Designing a nanobody against a Methylococcales plasmid stabilization protein

This site asks a binder to cover greasy side chains while accommodating the charged and polar ones beside them, which are costly to strip of water. The target is a plasmid stabilization system protein from Methylococcales, and the surface in question spans both helices and strands. All structures and binding effects here are computed, not measured.

Target sequence: MPELANVRITANFSRNLDDIESFFAQLSQPKQFESLLDQLFDTIIPNLQQFPLIGKDFLAELPGSVEGITTLQKIKARMSENASIRQYTSKDYLVLYLHKDQEITLLAIKHHRQLYFHVR

Starting nanobody, numbered sequentially along the chain: QVKLEESGGGLVQAGGSLRLSCAASERKAAMFDVAWFRQAPGAEREFVAVIGAFTDKTYYADSVKGRFTISRDNAKVTVYLQMNNLKREDTAVYFCAVTLGSPLSPDESDMDYWGQGTQVTVSS

Modelled complex:
Amino acid sequence: MPELANVRITANFSRNLDDIESFFAQLSQPKQFESLLDQLFDTIIPNLQQFPLIGKDFLAELPGSVEGITTLQKIKARMSENASIRQYTSKDYLVLYLHKDQEITLLAIKHHRQLYFHVR
Amino acid sequence: QVKLEESGGGLVQAGGSLRLSCAASERKAAMFDVAWFRQAPGAEREFVAVIGAFTDKTYYADSVKGRFTISRDNAKVTVYLQMNNLKREDTAVYFCAVTLGSPLSPDESDMDYWGQGTQVTVSS
């Protein structure tokens, strides 16, 4: 049987989720956050486990400040040759993740209406 | 914020079994690795077992391998520690904790949220 990739999150990804939850709470739409969790557990994470390369290479698609690009390029330079930073796109959300070997690390998540990933 | 609630501790005779539970208050906790630690009187808190968030990979301290089993329910909100063939040296307060995707180097300083602890006492 093909082995599924391990999936882990980062502190930054968790903070992004908290920010999205707070956003929907302020709009009195907590069910929208529950919908995001449904998408993560039922669709996004299983797709990343089965198809770790499904996302686009994020550095090839990155418009942004020189400082933002430089930070991600420094991270890439420290990664092994078979690692990549990728972007998974769903209807409402974009997920930034690191893929290496059998491991997926969720780095950031944003709603499509946000201009930038917030990575701290 | 994630609340963790341990249960299932108690007094048991050596050779006996207990099952500890760690229930999380929020669904997002299912995305975290969950670890059990324990602290005997006068000792430092020590790692016992960890289960990974999505693949359910497990790791155990050498002192408990073959006797303890960590697992997660299908709803992914409760983690269990099945403790078999208990020994007096297993007497401790047992804590569950969650970590945000750090490398599986289960140091207590890497944990983001902790439960209150549940006492396990093994009598001879």

The first candidate combines p.Phe54Leu and p.Thr55Asp in the binder's CDR2. Phe54 rests against the target's Val7, Phe41 and Ile45, and Thr55 against its Asn6. With both introduced, predicted affinity falls sharply. No reliable pose emerges, so contacts cannot explain the loss.

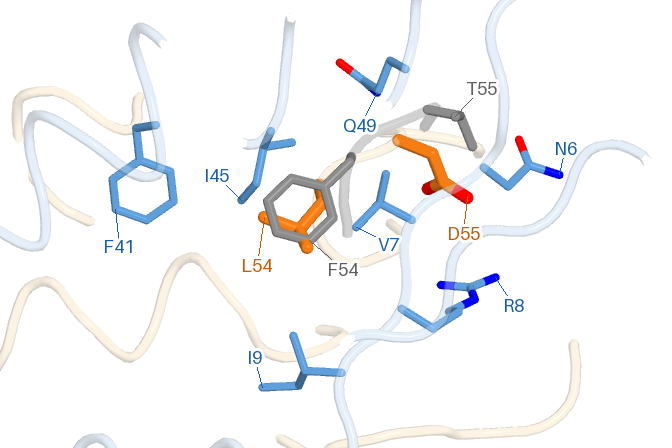
p.Phe54Leu and p.Thr55Asp near target Asn6, Val7, Phe41 and Ile45, with old side chains gray, new ones orange and target residues blue. In every panel, a dashed line is a polar contact in that particular model; the description keeps to bonds found in a majority of the models.

Next come p.Met31Gln and p.Phe32Leu in CDR1. Met31 lies among target Ile9, Leu17, Leu40 and Phe41, and Phe32 also touches Ile9. Set against the starting design, this variant is predicted to be a far weaker binder. Its placement is uncertain, but a polar amide plausibly suits that oily patch poorly.

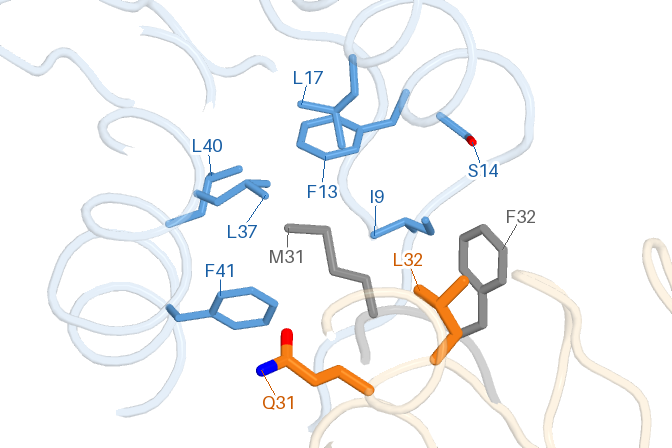
p.Met31Gln and p.Phe32Leu laid onto the earlier pose, near target Ile9, Leu17, Leu40 and Phe41.

Another candidate pairs p.Arg27Tyr with p.Phe54Tyr. Binder Arg27 forms salt bridges with target Glu34 and Asp38 and leans on Leu37, while Phe54 covers the patch around target Ile45. Computed affinity decreases greatly. There is no dependable pose to inspect, though tyrosine cannot replace arginine's charge pairing.

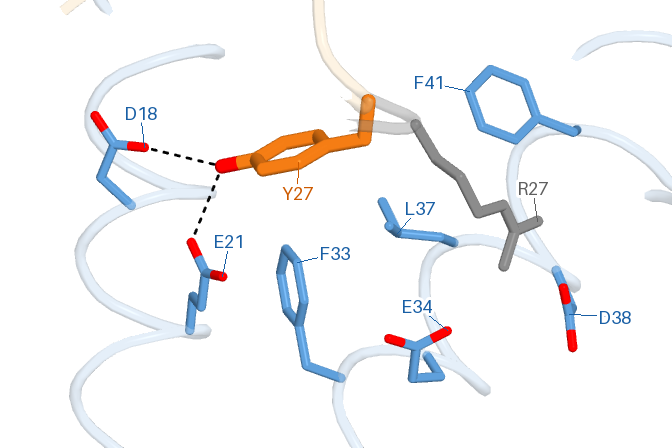
p.Arg27Tyr near target Glu34, Leu37 and Asp38.

A related candidate uses p.Arg27Phe with p.Phe54Tyr, changing the same salt-bridging arginine and packing ring. The predicted verdict is much weaker binding than the start, again without a trustworthy pose. Both candidates lose the charge and add a hydroxyl at position 54, so either change could be responsible.

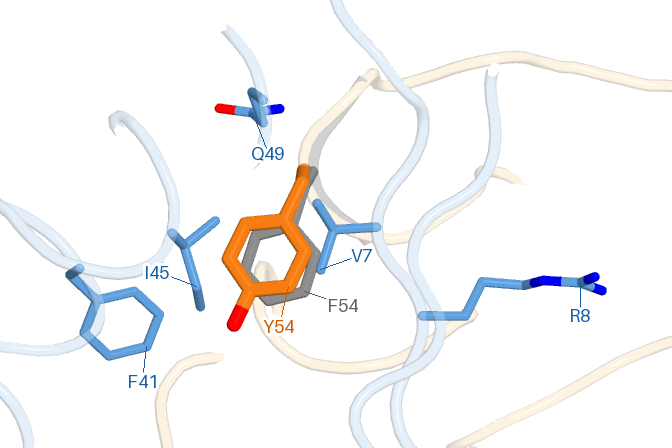
p.Phe54Tyr laid onto the earlier pose, near target Val7, Phe41 and Ile45.

Now take p.Ala30Arg in CDR1 and p.Pro103Gln in CDR3. Ala30 touches target Phe41, and Pro103 only grazes target Arg8. Per the model, binding moves upward, making this the best design so far, and both mutations carry forward. Each new residue keeps its predecessor's partner. Arginine's long side chain may cover the Phe41 ring better, but its effect is not separated from that of Gln103.

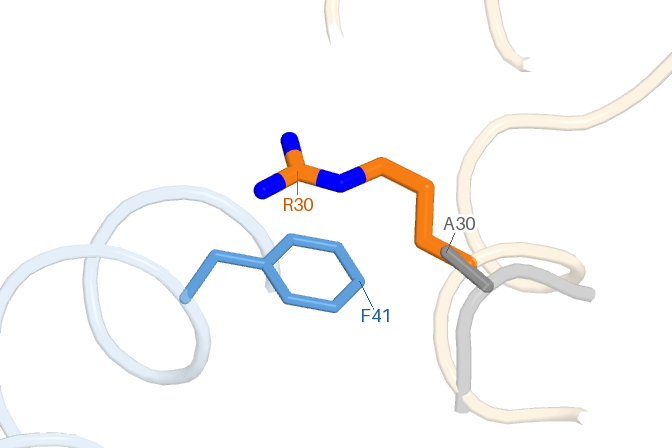
p.Ala30Arg beside target Phe41.

On that background come p.Arg30Leu and p.Phe54Leu. Arg30 lies against target Phe41, while Phe54 now touches target Val7 and Ile45 and has a backbone hydrogen bond to Gln49. Put simply, the pair is expected to make the binder stick less tightly. Leu30 keeps Phe41, and Leu54 reaches Val7, Phe41 and Ile45 without the hydrogen bond. Being hydrophobic is apparently not enough at one or both positions.

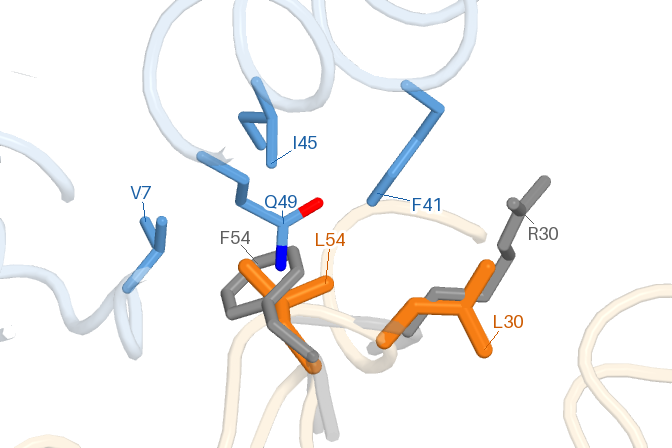
p.Phe54Leu and p.Arg30Leu near target Val7, Phe41, Ile45 and Gln49.

The next pair is p.Phe54Val and p.Gly101Pro. Phe54 has those same contacts, and Gly101 in CDR3 just brushes target Ile9. With these introduced, modelled affinity drops steeply. Val54 touches target Val7, Ile45 and Gln49, and Pro101 meets target Arg8 and Ile9 with a main-chain hydrogen bond to Ala11. Binder Thr55 also gains a hydrogen bond to target Asn6. The pose shifts, however, so these contacts may belong to a poorer overall fit.

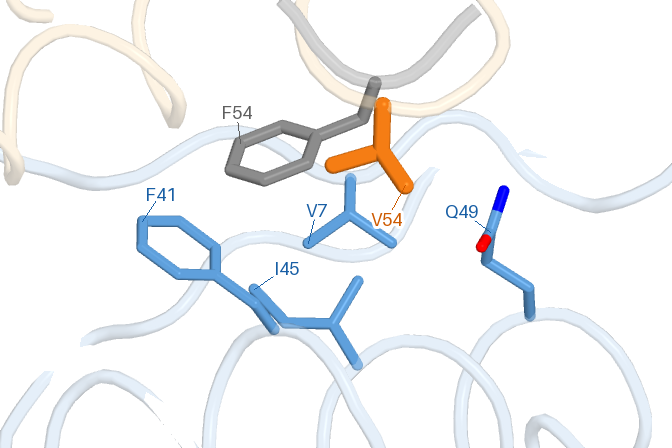
p.Phe54Val near target Val7, Ile45 and Gln49.

Back in CDR1, p.Lys28Pro accompanies p.Phe32Leu. Lys28 makes salt bridges with target Asp18 and Glu21, and Phe32 sits on target Ile9. Against the best design so far, the variant is a much weaker predicted binder. It cannot be placed with confidence. Proline removes a charge and restricts the loop's backbone, either of which could hurt, as could losing the neighboring ring.

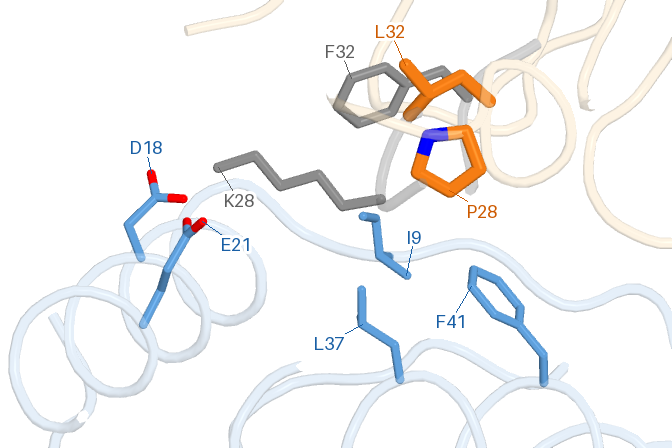
p.Lys28Pro and p.Phe32Leu laid onto the earlier pose, near target Ile9, Asp18 and Glu21.

In CDR3, p.Gly101Glu and p.Ser102Ile replace residues that only skim target Arg8. The variant's predicted affinity decreases. Glu101 stays marginal to Arg8 and forms no salt bridge, and Ile102 finds no lasting partner, although binder Thr55 settles against target Asn6. The likely problem is added charge and bulk with little in return.

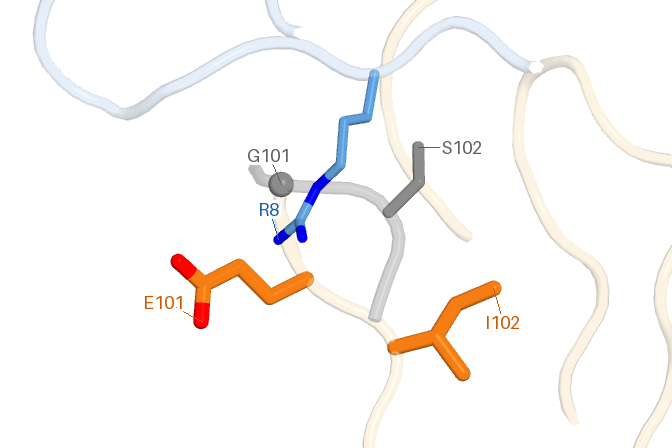
p.Ser102Ile and p.Gly101Glu near target Arg8, with the old binder laid onto the new pose.

Then p.Lys28His and p.Phe32Arg replace the lysine paired with target Asp18 and Glu21 and the ring on target Ile9. The computed call is greatly weakened binding. His28 contacts target Leu17, Phe33 and Leu37 and hydrogen-bonds to Asp18, while Arg32 bonds to Ser14 and takes over the Asp18 salt bridge. Binder Arg27 and Leu100 gain contacts with target Glu34 and Ser14, respectively. These gains seem not to repay the losses: the salt bridges to Glu21 and Asp38, Arg27's packing on Leu37, and Met31's on Leu40.

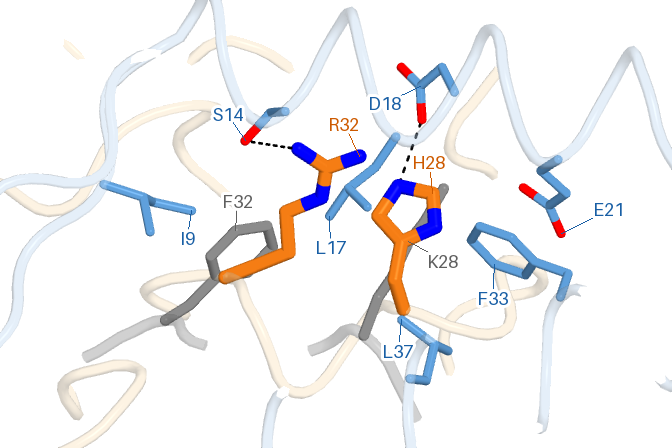
p.Lys28His and p.Phe32Arg near target Ile9, Ser14, Asp18 and Glu21.

The following candidate carries p.Phe32Tyr and p.Gly101Ala. Phe32 rests on target Ile9, which Gly101 scarcely reaches. According to the model, binding improves, and both mutations join the best design so far. Tyr32 hydrogen-bonds to target Ser14, and Ala101 lightly touches target Arg8. A ring with a polar tip may suit this boundary between oily and polar surface, while alanine may steady CDR3.

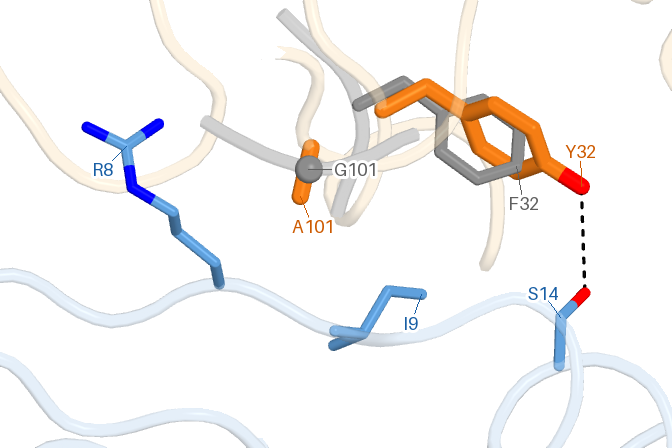
p.Phe32Tyr and p.Gly101Ala near target Arg8, Ile9 and Ser14.

From there, p.Arg30Met is tried with p.Phe54Tyr. Arg30 touches target Phe41, and Phe54 contacts target Val7, Phe41 and Ile45, with its backbone hydrogen bond to Gln49. In short, the binder is predicted to stick far less tightly. Met30 retains Phe41, which binder Arg27 now also touches, but Tyr54 loses Val7. The hydroxyl may fit this patch badly, consistent with the earlier Tyr54 candidates, though removing Arg30 could also matter.

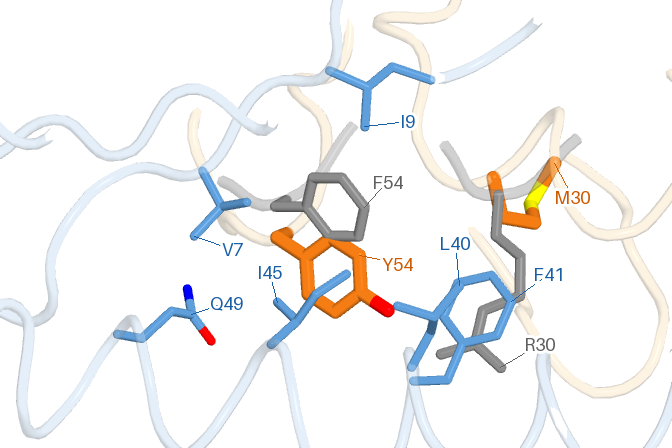
p.Phe54Tyr and p.Arg30Met near target Val7, Phe41, Ile45 and Gln49.

Next, p.Lys28Arg and p.Phe54Trp enlarge the cation facing target Asp18 and Glu21 and the ring on target Val7, Phe41 and Ile45. With both in place, predicted affinity falls. Arg28 keeps the salt bridges and adds target Leu37, and Trp54 adds target Ile9 but drops the Gln49 bond. Binder Met31 loses target Leu40 and Tyr32 loses its bond to Ser14, suggesting that extra bulk disturbs the surrounding fit.

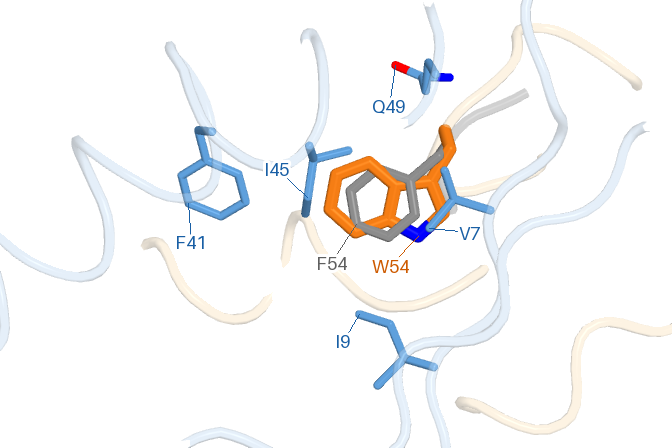
p.Phe54Trp near target Val7, Ile9, Phe41 and Ile45.

Another candidate combines p.Thr55Gly in CDR2 with p.Leu100Thr in CDR3. Thr55 hardly meets target Asn6, while Leu100 lies against target Ile9 and Ala11. Compared with the best design so far, this is a stronger predicted binder, and both mutations are kept. Gly55 has no persistent contact, and Thr100 makes a backbone hydrogen bond to target Ser14. Binder Tyr32 trades Ser14 for Ile9, and Ala101 settles onto target Thr10 and Ala11, although Met31 lets go of Ile9 and Phe54 of Phe41. Smaller side chains may let CDR3 seat more closely.

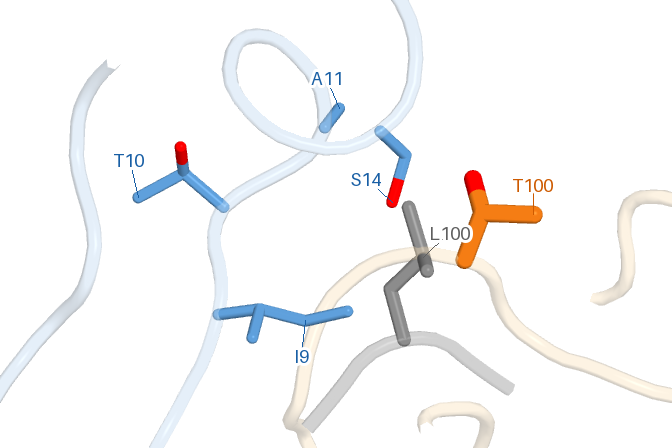
p.Leu100Thr near target Ile9, Thr10, Ala11 and Ser14.

On this design come p.Met31Leu and p.Phe54Leu. Met31 touches target Leu17, Leu40 and Phe41, and Phe54 covers target Val7, Ile9 and Ile45. Modelled affinity decreases. Leu31 reaches Ile9 and Phe41 but misses the leucines, and Leu54 keeps only Val7. Binder Thr100 gains packing on target Ser14, but Ser102 loses a backbone hydrogen bond to target Arg8, and binder Lys57 comes close to that like charge. Leucine probably lacks methionine's reach, phenylalanine's breadth, or both.

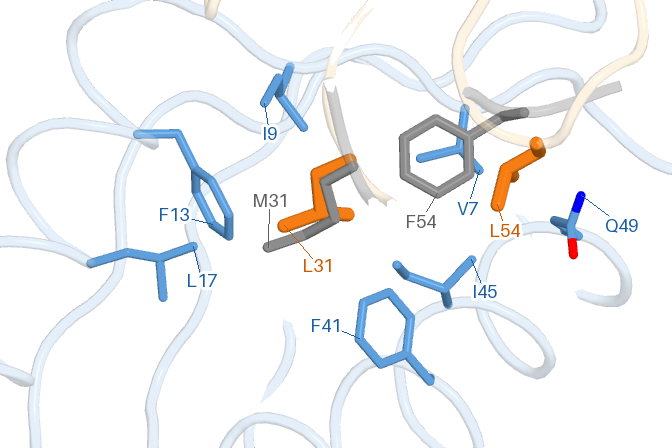
p.Met31Leu and p.Phe54Leu near target Val7, Ile9, Leu17, Phe41 and Ile45.

Now consider p.Tyr32His with p.Lys57Gly. Tyr32 sits on target Ile9, and Lys57 in CDR2 grazes target Asn6 and Glu103. The prediction is weakened binding relative to the best design so far. His32 only brushes Ile9 and Ser14, and Gly57 has no stable partner, though binder Thr100 gains packing on Ser14. The smaller, more polar ring may cover Ile9 poorly, and glycine may loosen CDR2.

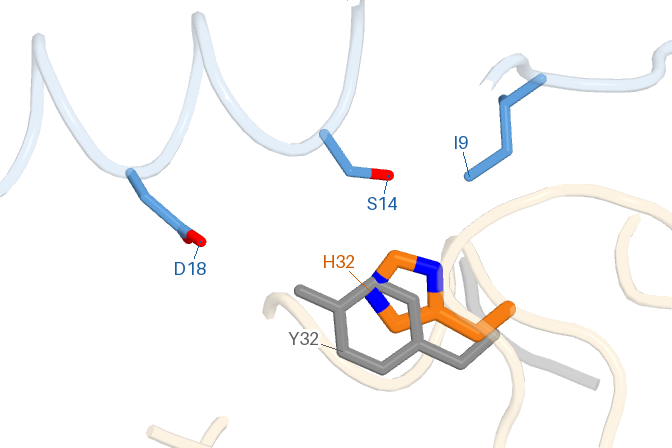
p.Tyr32His near target Ile9, Ser14 and Asp18.

The best design overall carries p.Ala30Arg, p.Phe32Tyr, p.Thr55Gly, p.Leu100Thr, p.Gly101Ala and p.Pro103Gln. It is predicted to bind far better than the start, with a confidently modelled interface.

Final sequence: QVKLEESGGGLVQAGGSLRLSCAASERKARMYDVAWFRQAPGAEREFVAVIGAFGDKTYYADSVKGRFTISRDNAKVTVYLQMNNLKREDTAVYFCAVTTASQLSPDESDMDYWGQGTQVTVSS

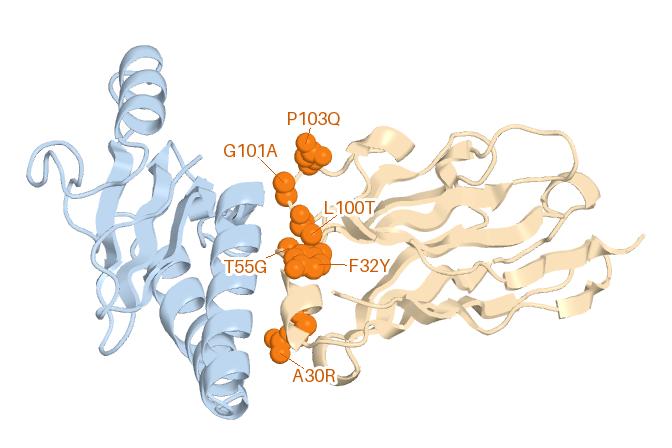
The whole final complex, with the target pale blue, the binder pale orange and side chains that differ from the start as orange spheres.

The predictions favor a closely fitted hydrophobic center with positive charges alongside it. On the binder, that means a long, flexible Met31 against target Leu17, Leu40 and Phe41, an unsubstituted Phe54 ring over Val7, Ile9 and Ile45, and a large aromatic such as Tyr32 on Ile9. Binder Arg27 pairs with target Glu34 and Asp38, Lys28 pairs with Asp18 and Glu21, and Arg30 lies on Phe41. In CDR3, they favor the compact Thr100, Ala101 and Ser102, which pack along target Arg8, Thr10 and Ala11 and make backbone hydrogen bonds with Arg8, Ile9 and Ser14.

Because mutations come in pairs throughout, each single-position preference is an inference. With that caveat, the predictions argue against removing the charges at binder positions 27 and 28, replacing Met31, shrinking or removing the ring at 32, putting bulky residues at 101 and 102, or exchanging Phe54 for leucine, valine, tyrosine or tryptophan.